The binder covered a broad face of a LytTR family transcriptional regulator from Clostridia, or possibly of a single domain of it. This surface ran from the extended N-terminal segment, across a short helix with exposed hydrophobic side chains, to the edge of a β-sheet and its neighboring loops. The structures here are models, and every gain, loss or tie in binding was computed rather than measured.

The target sequence was: MSKIYGSHSDFETKLLCRDEFIKVHRSYIVNMSYIQELGSKELLTYARQKVPISRLLSGQVRDAYMQYLFVEKGMV

The starting design, an 82-residue minibinder, was: GLPKDLIVRREPEKGEIIFYVALEVEDRKGRKRFIHLTATLTRSKSGEQFLSMKVDDEDEEFAEAVRRLKREVRRFIESLLQ

Folding the sequences together gives this model.
Amino acid sequence: MSKIYGSHSDFETKLLCRDEFIKVHRSYIVNMSYIQELGSKELLTYARQKVPISRLLSGQVRDAYMQYLFVEKGMV
Amino acid sequence: GLPKDLIVRREPEKGEIIFYVALEVEDRKGRKRFIHLTATLTRSKSGEQFLSMKVDDEDEEFAEAVRRLKREVRRFIESLLQ
Repeated sequence: MSKIYGSHSDFETKLLCRDEFIKVHRSYIVNMSYIQELGSKELLTYARQKVPISRLLSGQVRDAYMQYLFVEKGMV
Repeated sequence: GLPKDLIVRREPEKGEIIFYVALEVEDRKGRKRFIHLTATLTRSKSGEQFLSMKVDDEDEEFAEAVRRLKREVRRFIESLLQ
């Protein structure tokens, strides 16, 4: 454990300003580049980690992930 | 890229932000697996912030890779606090 310095105000906003991060649950923010599979209730990472997706966010998470894939992968 | 392998969990009731990071490694037999690092950012009642890190594998074979990962994760977290 070591001391770390800096402002902690609005950490979530700073993280989500990066295009690759998305909030999928009240408790979880994930990097979309690491998503191997997006399901309706959970996602799977390339490290075989399962992360829950809240019911209220699932539609917008799917929309954001599809847009991410379109921009990042150049999908037509 | 270590930031792309990042999941952030918030624990607001405990004043914690938890970063889960995966590092892919290859052992001497050529088998690939993940080492999982957990970085916990906490805030004390006095307002001081602390970062602690734990890994799920302390094998000496990967000690330098783990040290590099810890430095990169700390740098990333510091960038979010500035």

In the starting model, the binder's first strand paired with the target's backbone at S27, I29 and N31, while its fourth strand paired with the target's S2 and I4. The binder's helix and its second and third strands filled in around these pairings. Each trial mutated the best binder so far, which I call the baseline.

Trial 1 made G1H at the binder's N-terminus, where the glycine had no lasting contact with the target. The mutation was expected to leave the strength of the complex unchanged. Histidine found no steady partner either, and the baseline stayed as it was.

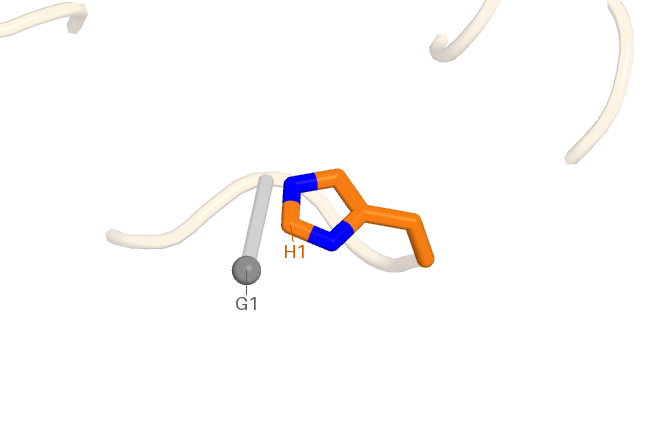
G1H, with the old binder laid onto the new pose and no target residue near enough to draw; close-ups show the old side chain in gray, the new one in orange and target residues in blue. Each close-up shows one of several predicted models, with close polar atoms joined by dashes; the description keeps to bonds found in a majority of the models.

Trial 2 made R10L in the first strand. The arginine formed a salt bridge with the target's E12 and a backbone hydrogen bond with S27, but also lay near the like charge of K23. The variant's predicted affinity rose far above the baseline. Leucine kept the backbone bond and packed against the target's E12, S27 and I29. My reading is that shedding the repulsion and adding nonpolar packing outweighed the lost salt bridge. R10L was carried forward.

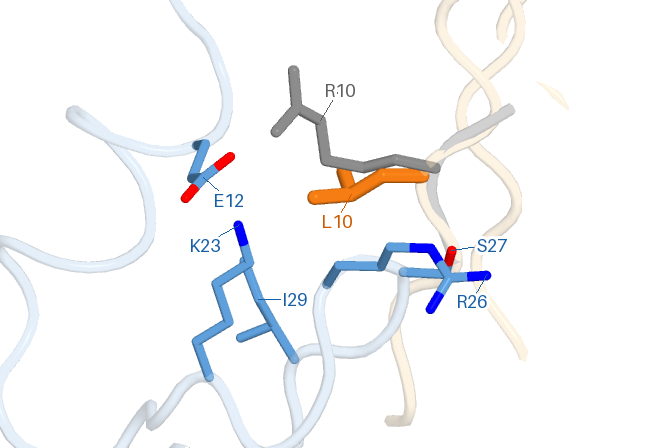
R10L beside the target's E12, K23, R26, S27 and I29.

Trial 3 combined L51N and F76L. In the fourth strand, L51 paired with the backbone of the target's S2 and lay against I4, while F76, in the helix, rested on the target's L15, R18 and F21. The modelled effect on binding was strongly detrimental. N51 held no steady contact, L76 only grazed R18, and the binder's E48 stopped packing on the target's K3. Asparagine is polar and a poor strand former, so it may have loosened the pairing with the target's N-terminus, though this trial could not separate the two mutations. Neither was kept.

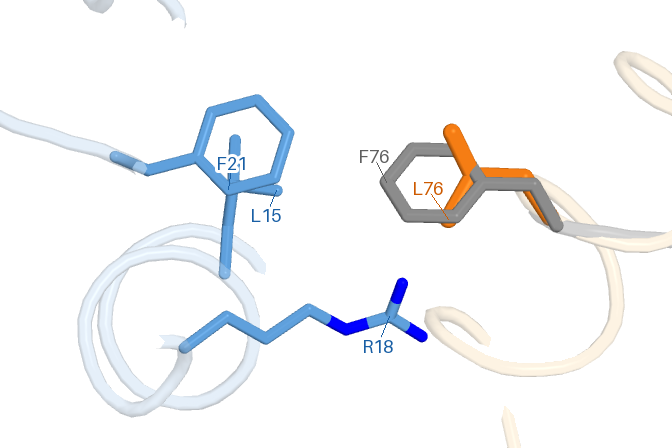
F76L with the target's L15, R18 and F21.

Trial 4 made R43E in the third strand, where the arginine lay against the target's H8. This was expected to strengthen the complex. Glutamate stayed against H8 and added a hydrogen bond to it, although the binder's L81 lost its backbone bond with the target's S7. A side chain able to accept a hydrogen bond probably suited the histidine better than arginine did. R43E joined the baseline.

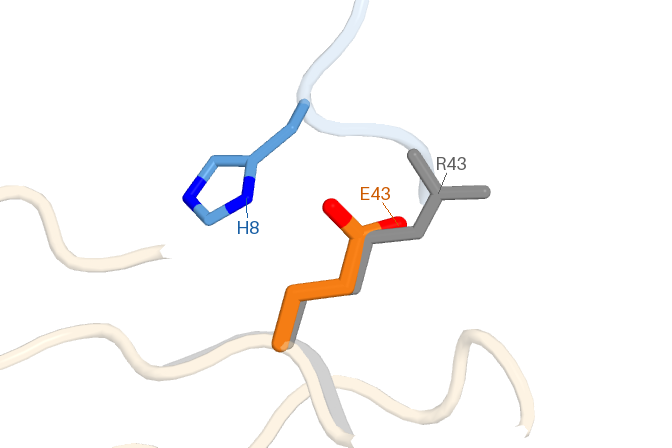
R43E next to the target's H8.

Trial 5 tried G1H on this new baseline, in which the glycine still had no steady partner. The variant's affinity probably stayed level. Histidine again made no lasting contact, and it was set aside.

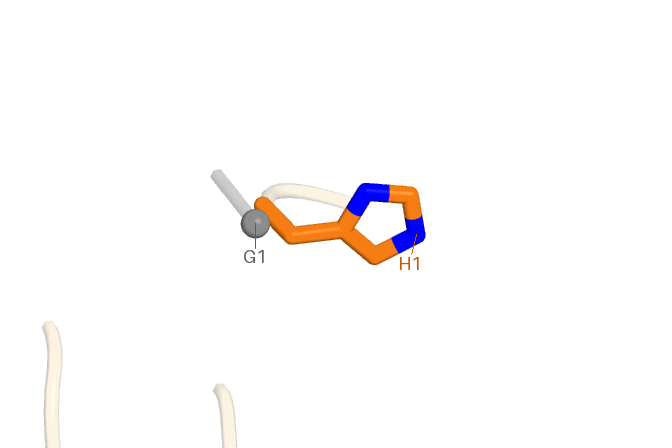
G1H, with no target residue close enough to be drawn.

Trial 6 made Q82D at the binder's C-terminus, where the glutamine's backbone hydrogen-bonded to the target's K14. The computed effect on binding was neutral. Aspartate formed a salt bridge with K14 instead, but an ion pair at a chain end, competing with water, may be worth little more than the bond it replaced. The baseline kept Q82.

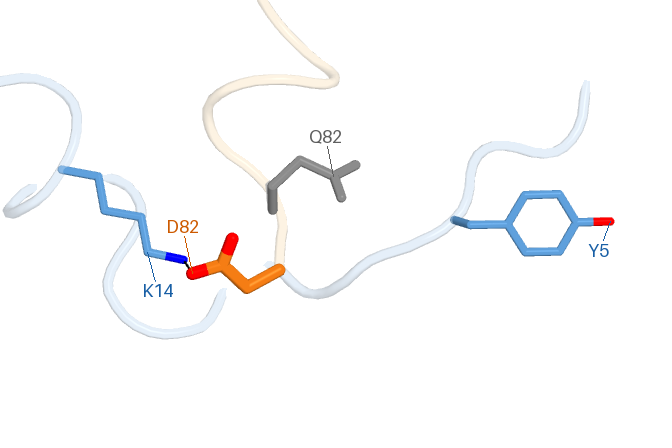
Q82D with the target's Y5 and K14.

Trial 7 paired A22E with E78M. A22, in the second strand, sat against the target's Y34, and E78, in the helix, against the target's I4. Together they were expected to weaken the complex greatly. E22 touched the target's A47 instead, and M78 remained on I4. Elsewhere, the binder's F34 came off the target's Y46 and A47, and L41 gained contact with the target's I4 as L51 lost it. A larger, charged residue at position 22 may have displaced F34, but neither mutation was tested alone. Both were dropped.

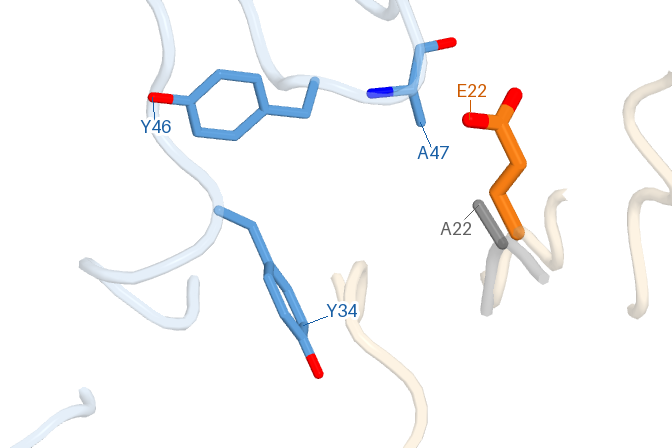
A22E among the target's Y34, Y46 and A47.

Trial 8 made E43Q, replacing the glutamate that packed against and hydrogen-bonded to the target's H8. Predicted affinity stayed about level with the baseline. Glutamine preserved both interactions, which suggests that the earlier gain did not require a negative charge. The hydrogen bond, or simply the removal of arginine, would account for both results. E43 remained.

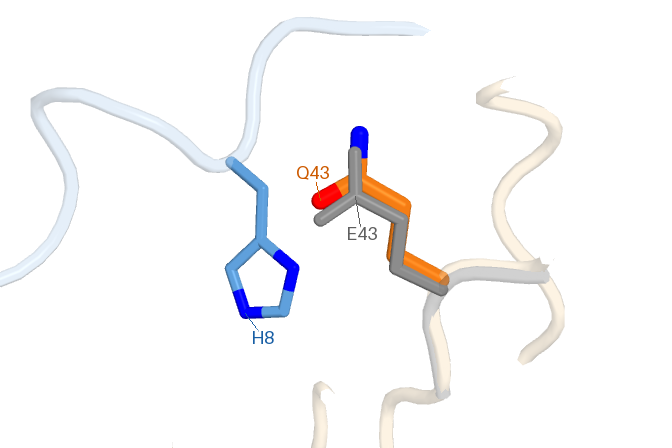
E43Q next to the target's H8.

Trial 9 made R74Q in the helix, where the arginine hydrogen-bonded to the target's S2. The predicted effect on binding was neutral. Glutamine gave up that bond and settled against the target's I4, as did the binder's L41. The exchange of a polar contact for packing seemed roughly even, and R74 stayed.

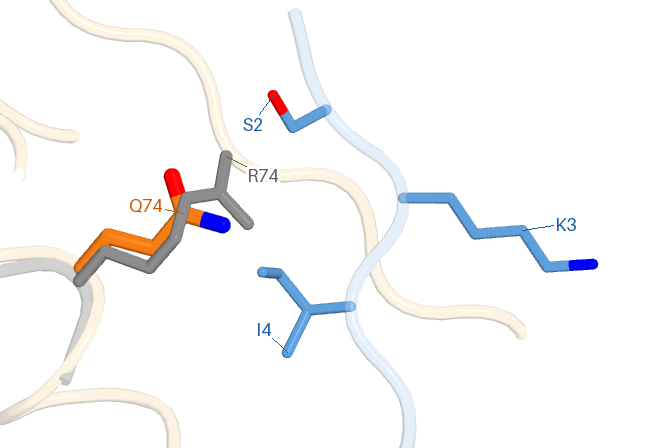
R74Q with the target's S2, K3 and I4.

Trial 10 made F19Y in the second strand, where the phenylalanine packed against the target's F11. This was expected to weaken the complex. Tyrosine still met F11, and the binder's V8 shifted its packing from the target's I29 to F11. The contacts did not clearly explain the loss, but the added hydroxyl may have been costly to bury in a hydrophobic spot without a partner. The baseline kept F19.

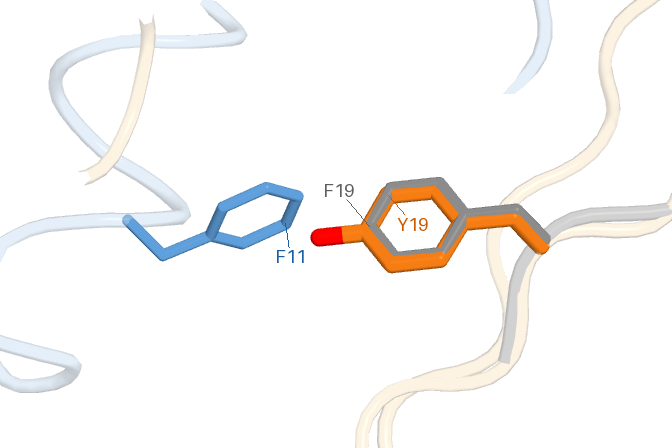
F19Y against the target's F11.

Trial 11 made K4F in the loop before the first strand, where the lysine only brushed the target's N31, S33 and Y34. The variant's affinity probably rose above the baseline. Yet phenylalanine made only glancing contact with N31 and Y34, while the binder's I7 lost packing on the target's Y28 and Y34, and V8 on I29. These contacts offered no explanation for the gain. K4F was carried forward.

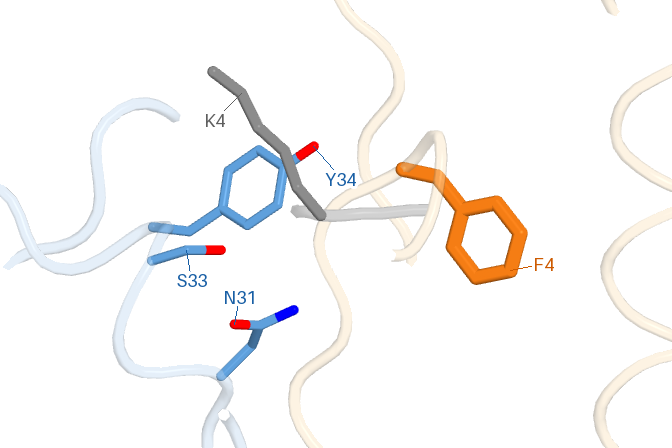
K4F near the target's N31, S33 and Y34.

Trial 12 combined P3Y and V8Y. P3 just reached the target's Y34, whereas V8, in the first strand, lay on the target's L15 and paired with the backbone of I29. The modelled effect on binding was severely detrimental. Y3 packed on Y34, but Y8 lay against the target's S27 and Y28, without the L15 contact or the backbone bond. The binder's L2, I7 and L10 also lost packing. I suspect tyrosine was too bulky for position 8 and disturbed the strand pairing, though P3Y may have contributed. Both were discarded.

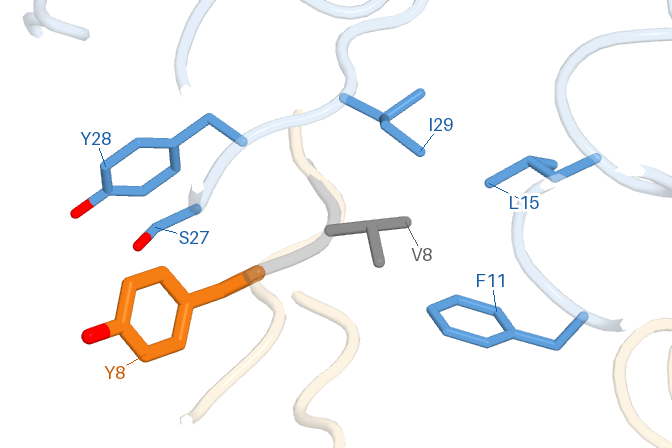
V8Y with the target's F11, L15, S27, Y28 and I29.

Trial 13 made L80S near the end of the helix, where the leucine covered the target's F11, K14 and L15. The complex was expected to remain about as strong. Serine retained only the F11 contact, and the binder's F76 slipped off the target's R18 and F21, while L10 gained packing on the target's E12. That so much could be lost without a clear penalty hinted that this part of the helix contributed modestly. L80 was retained.

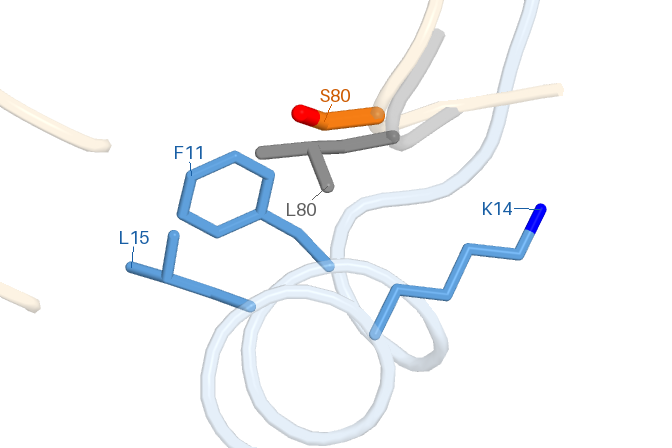
L80S with the target's F11, K14 and L15.

Trial 14 combined I17Q and F34A. I17, in the second strand, packed on the target's H8 and F11, and F34, in the third, on the target's Y46 and A47. Predicted affinity sank far below the baseline. Q17 kept only F11, and A34 had no steady contact. The binder's L10, H36 and Q49 lost packing too, which new contacts from L41 and the L80 backbone evidently did not offset. Stripping hydrophobic surface from two separate patches probably did the damage, in unknown proportions. Neither mutation was kept.

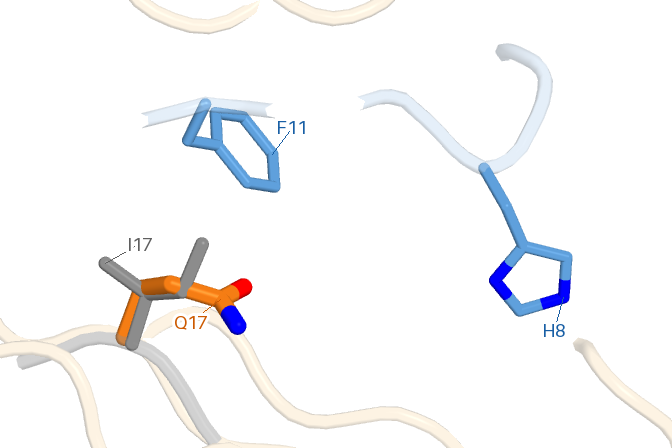
I17Q with the target's H8 and F11.

Trial 15 returned to G1H, with the glycine now just within reach of the target's E20. The computed effect on binding was neutral. Histidine skimmed the target's R18 and S33, presumably too lightly to matter, and the baseline stood.

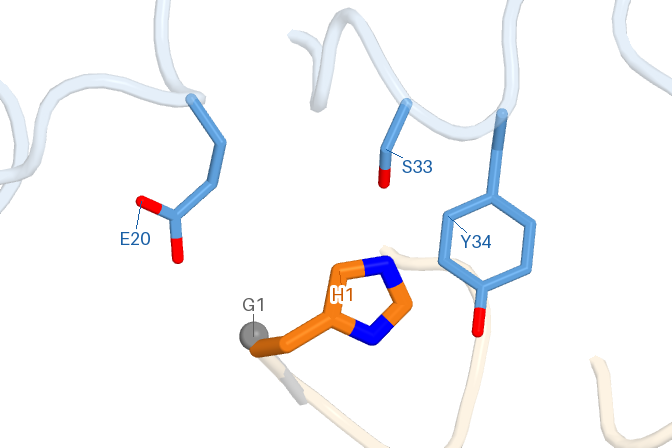
G1H near the target's E20, S33 and Y34.

Trial 16 paired D5E with F76L. D5, in the first strand, lay against the target's Y34, and F76 rested on the target's L15, R18 and F21. The pair was expected to strengthen the complex. E5 packed on the target's Y34, T45 and A47, and hydrogen-bonded to T45 and the backbone of A47, while L76 hardly touched R18. The backbones of the binder's F4 and L6 also gained bonds to the target's N31. Glutamate's extra methylene plausibly brought those new partners within reach, although D5E was never tested alone. Since F76L was tolerated here, L51N became the likelier cause of the loss in trial 3. Both D5E and F76L entered the baseline.

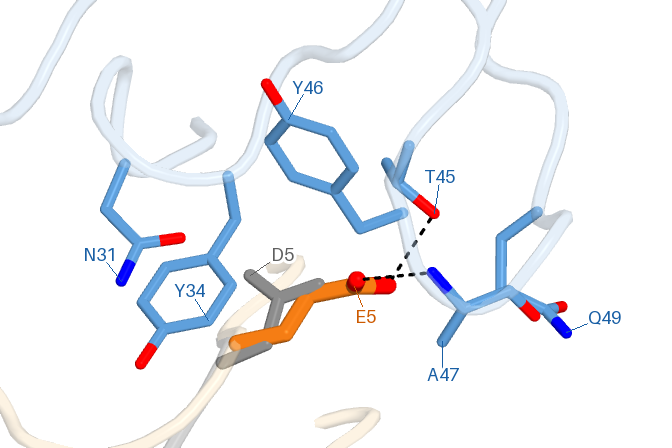
D5E with the target's N31, Y34, T45, Y46, A47 and Q49.

Trial 17 made L51F, replacing the leucine that paired with the backbone of the target's S2 and packed on I4. The variant's affinity probably stayed level with the baseline. Phenylalanine kept both interactions, unlike asparagine earlier, consistent with a site that accepts hydrophobic strand formers of differing size. L51 stayed.

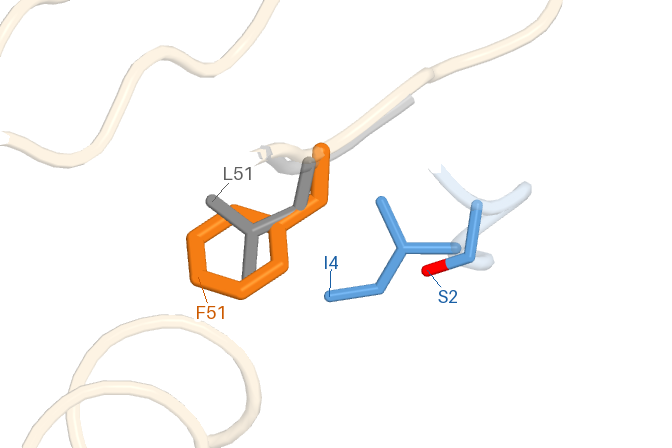
L51F with the target's S2 and I4.

The best design overall came from trial 16 and carried K4F, D5E, R10L, R43E and F76L. It was predicted to bind far better than the starting design, and its interface was modelled with confidence.

Its sequence was: GLPFELIVRLEPEKGEIIFYVALEVEDRKGRKRFIHLTATLTESKSGEQFLSMKVDDEDEEFAEAVRRLKREVRRLIESLLQ

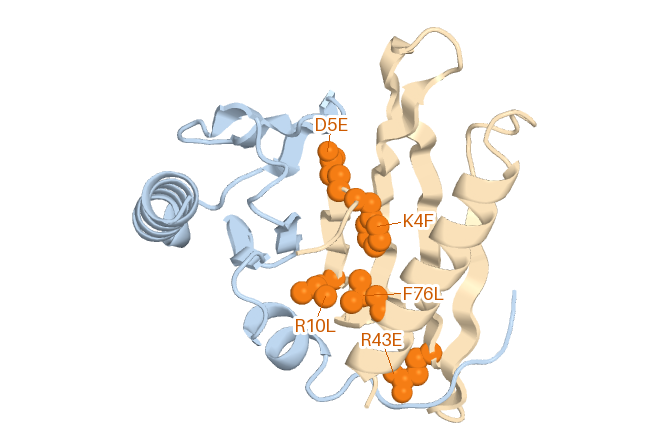
The final complex, with the target in pale blue, the binder in pale orange and side chains that differ from the start as orange spheres.

Taken together, the predictions favored a binder that kept both strand pairings: positions 6, 8 and 10 against the target's N31, I29 and S27, and positions 49 and 51 against its I4 and S2. Around the target's F11 and L15 they favored nonpolar side chains, with a compact valine at binder position 8, leucine at 10, isoleucine at 17 and phenylalanine at 19. They also supported phenylalanine at 34 against the target's Y46 and A47, and leucine or phenylalanine at 51 against its I4. Phenylalanine was preferred to lysine at 4, for unclear reasons.

Polar side chains were favored where they could reach a partner: glutamate at binder position 5, tested alongside leucine at 76, for the target's T45 and A47, and glutamate or glutamine at 43 near its H8, although that bond was not a steady feature of the final model. Binder positions 1, 74, 80 and 82 were indifferent to the changes tried. The predictions argued against arginine at 10 or 43 and tyrosine at 19. Less certainly, because the evidence came from paired mutations, they also argued against bulk at 8, charge at 22, polar residues at 17 or 51, and removing the ring at 34.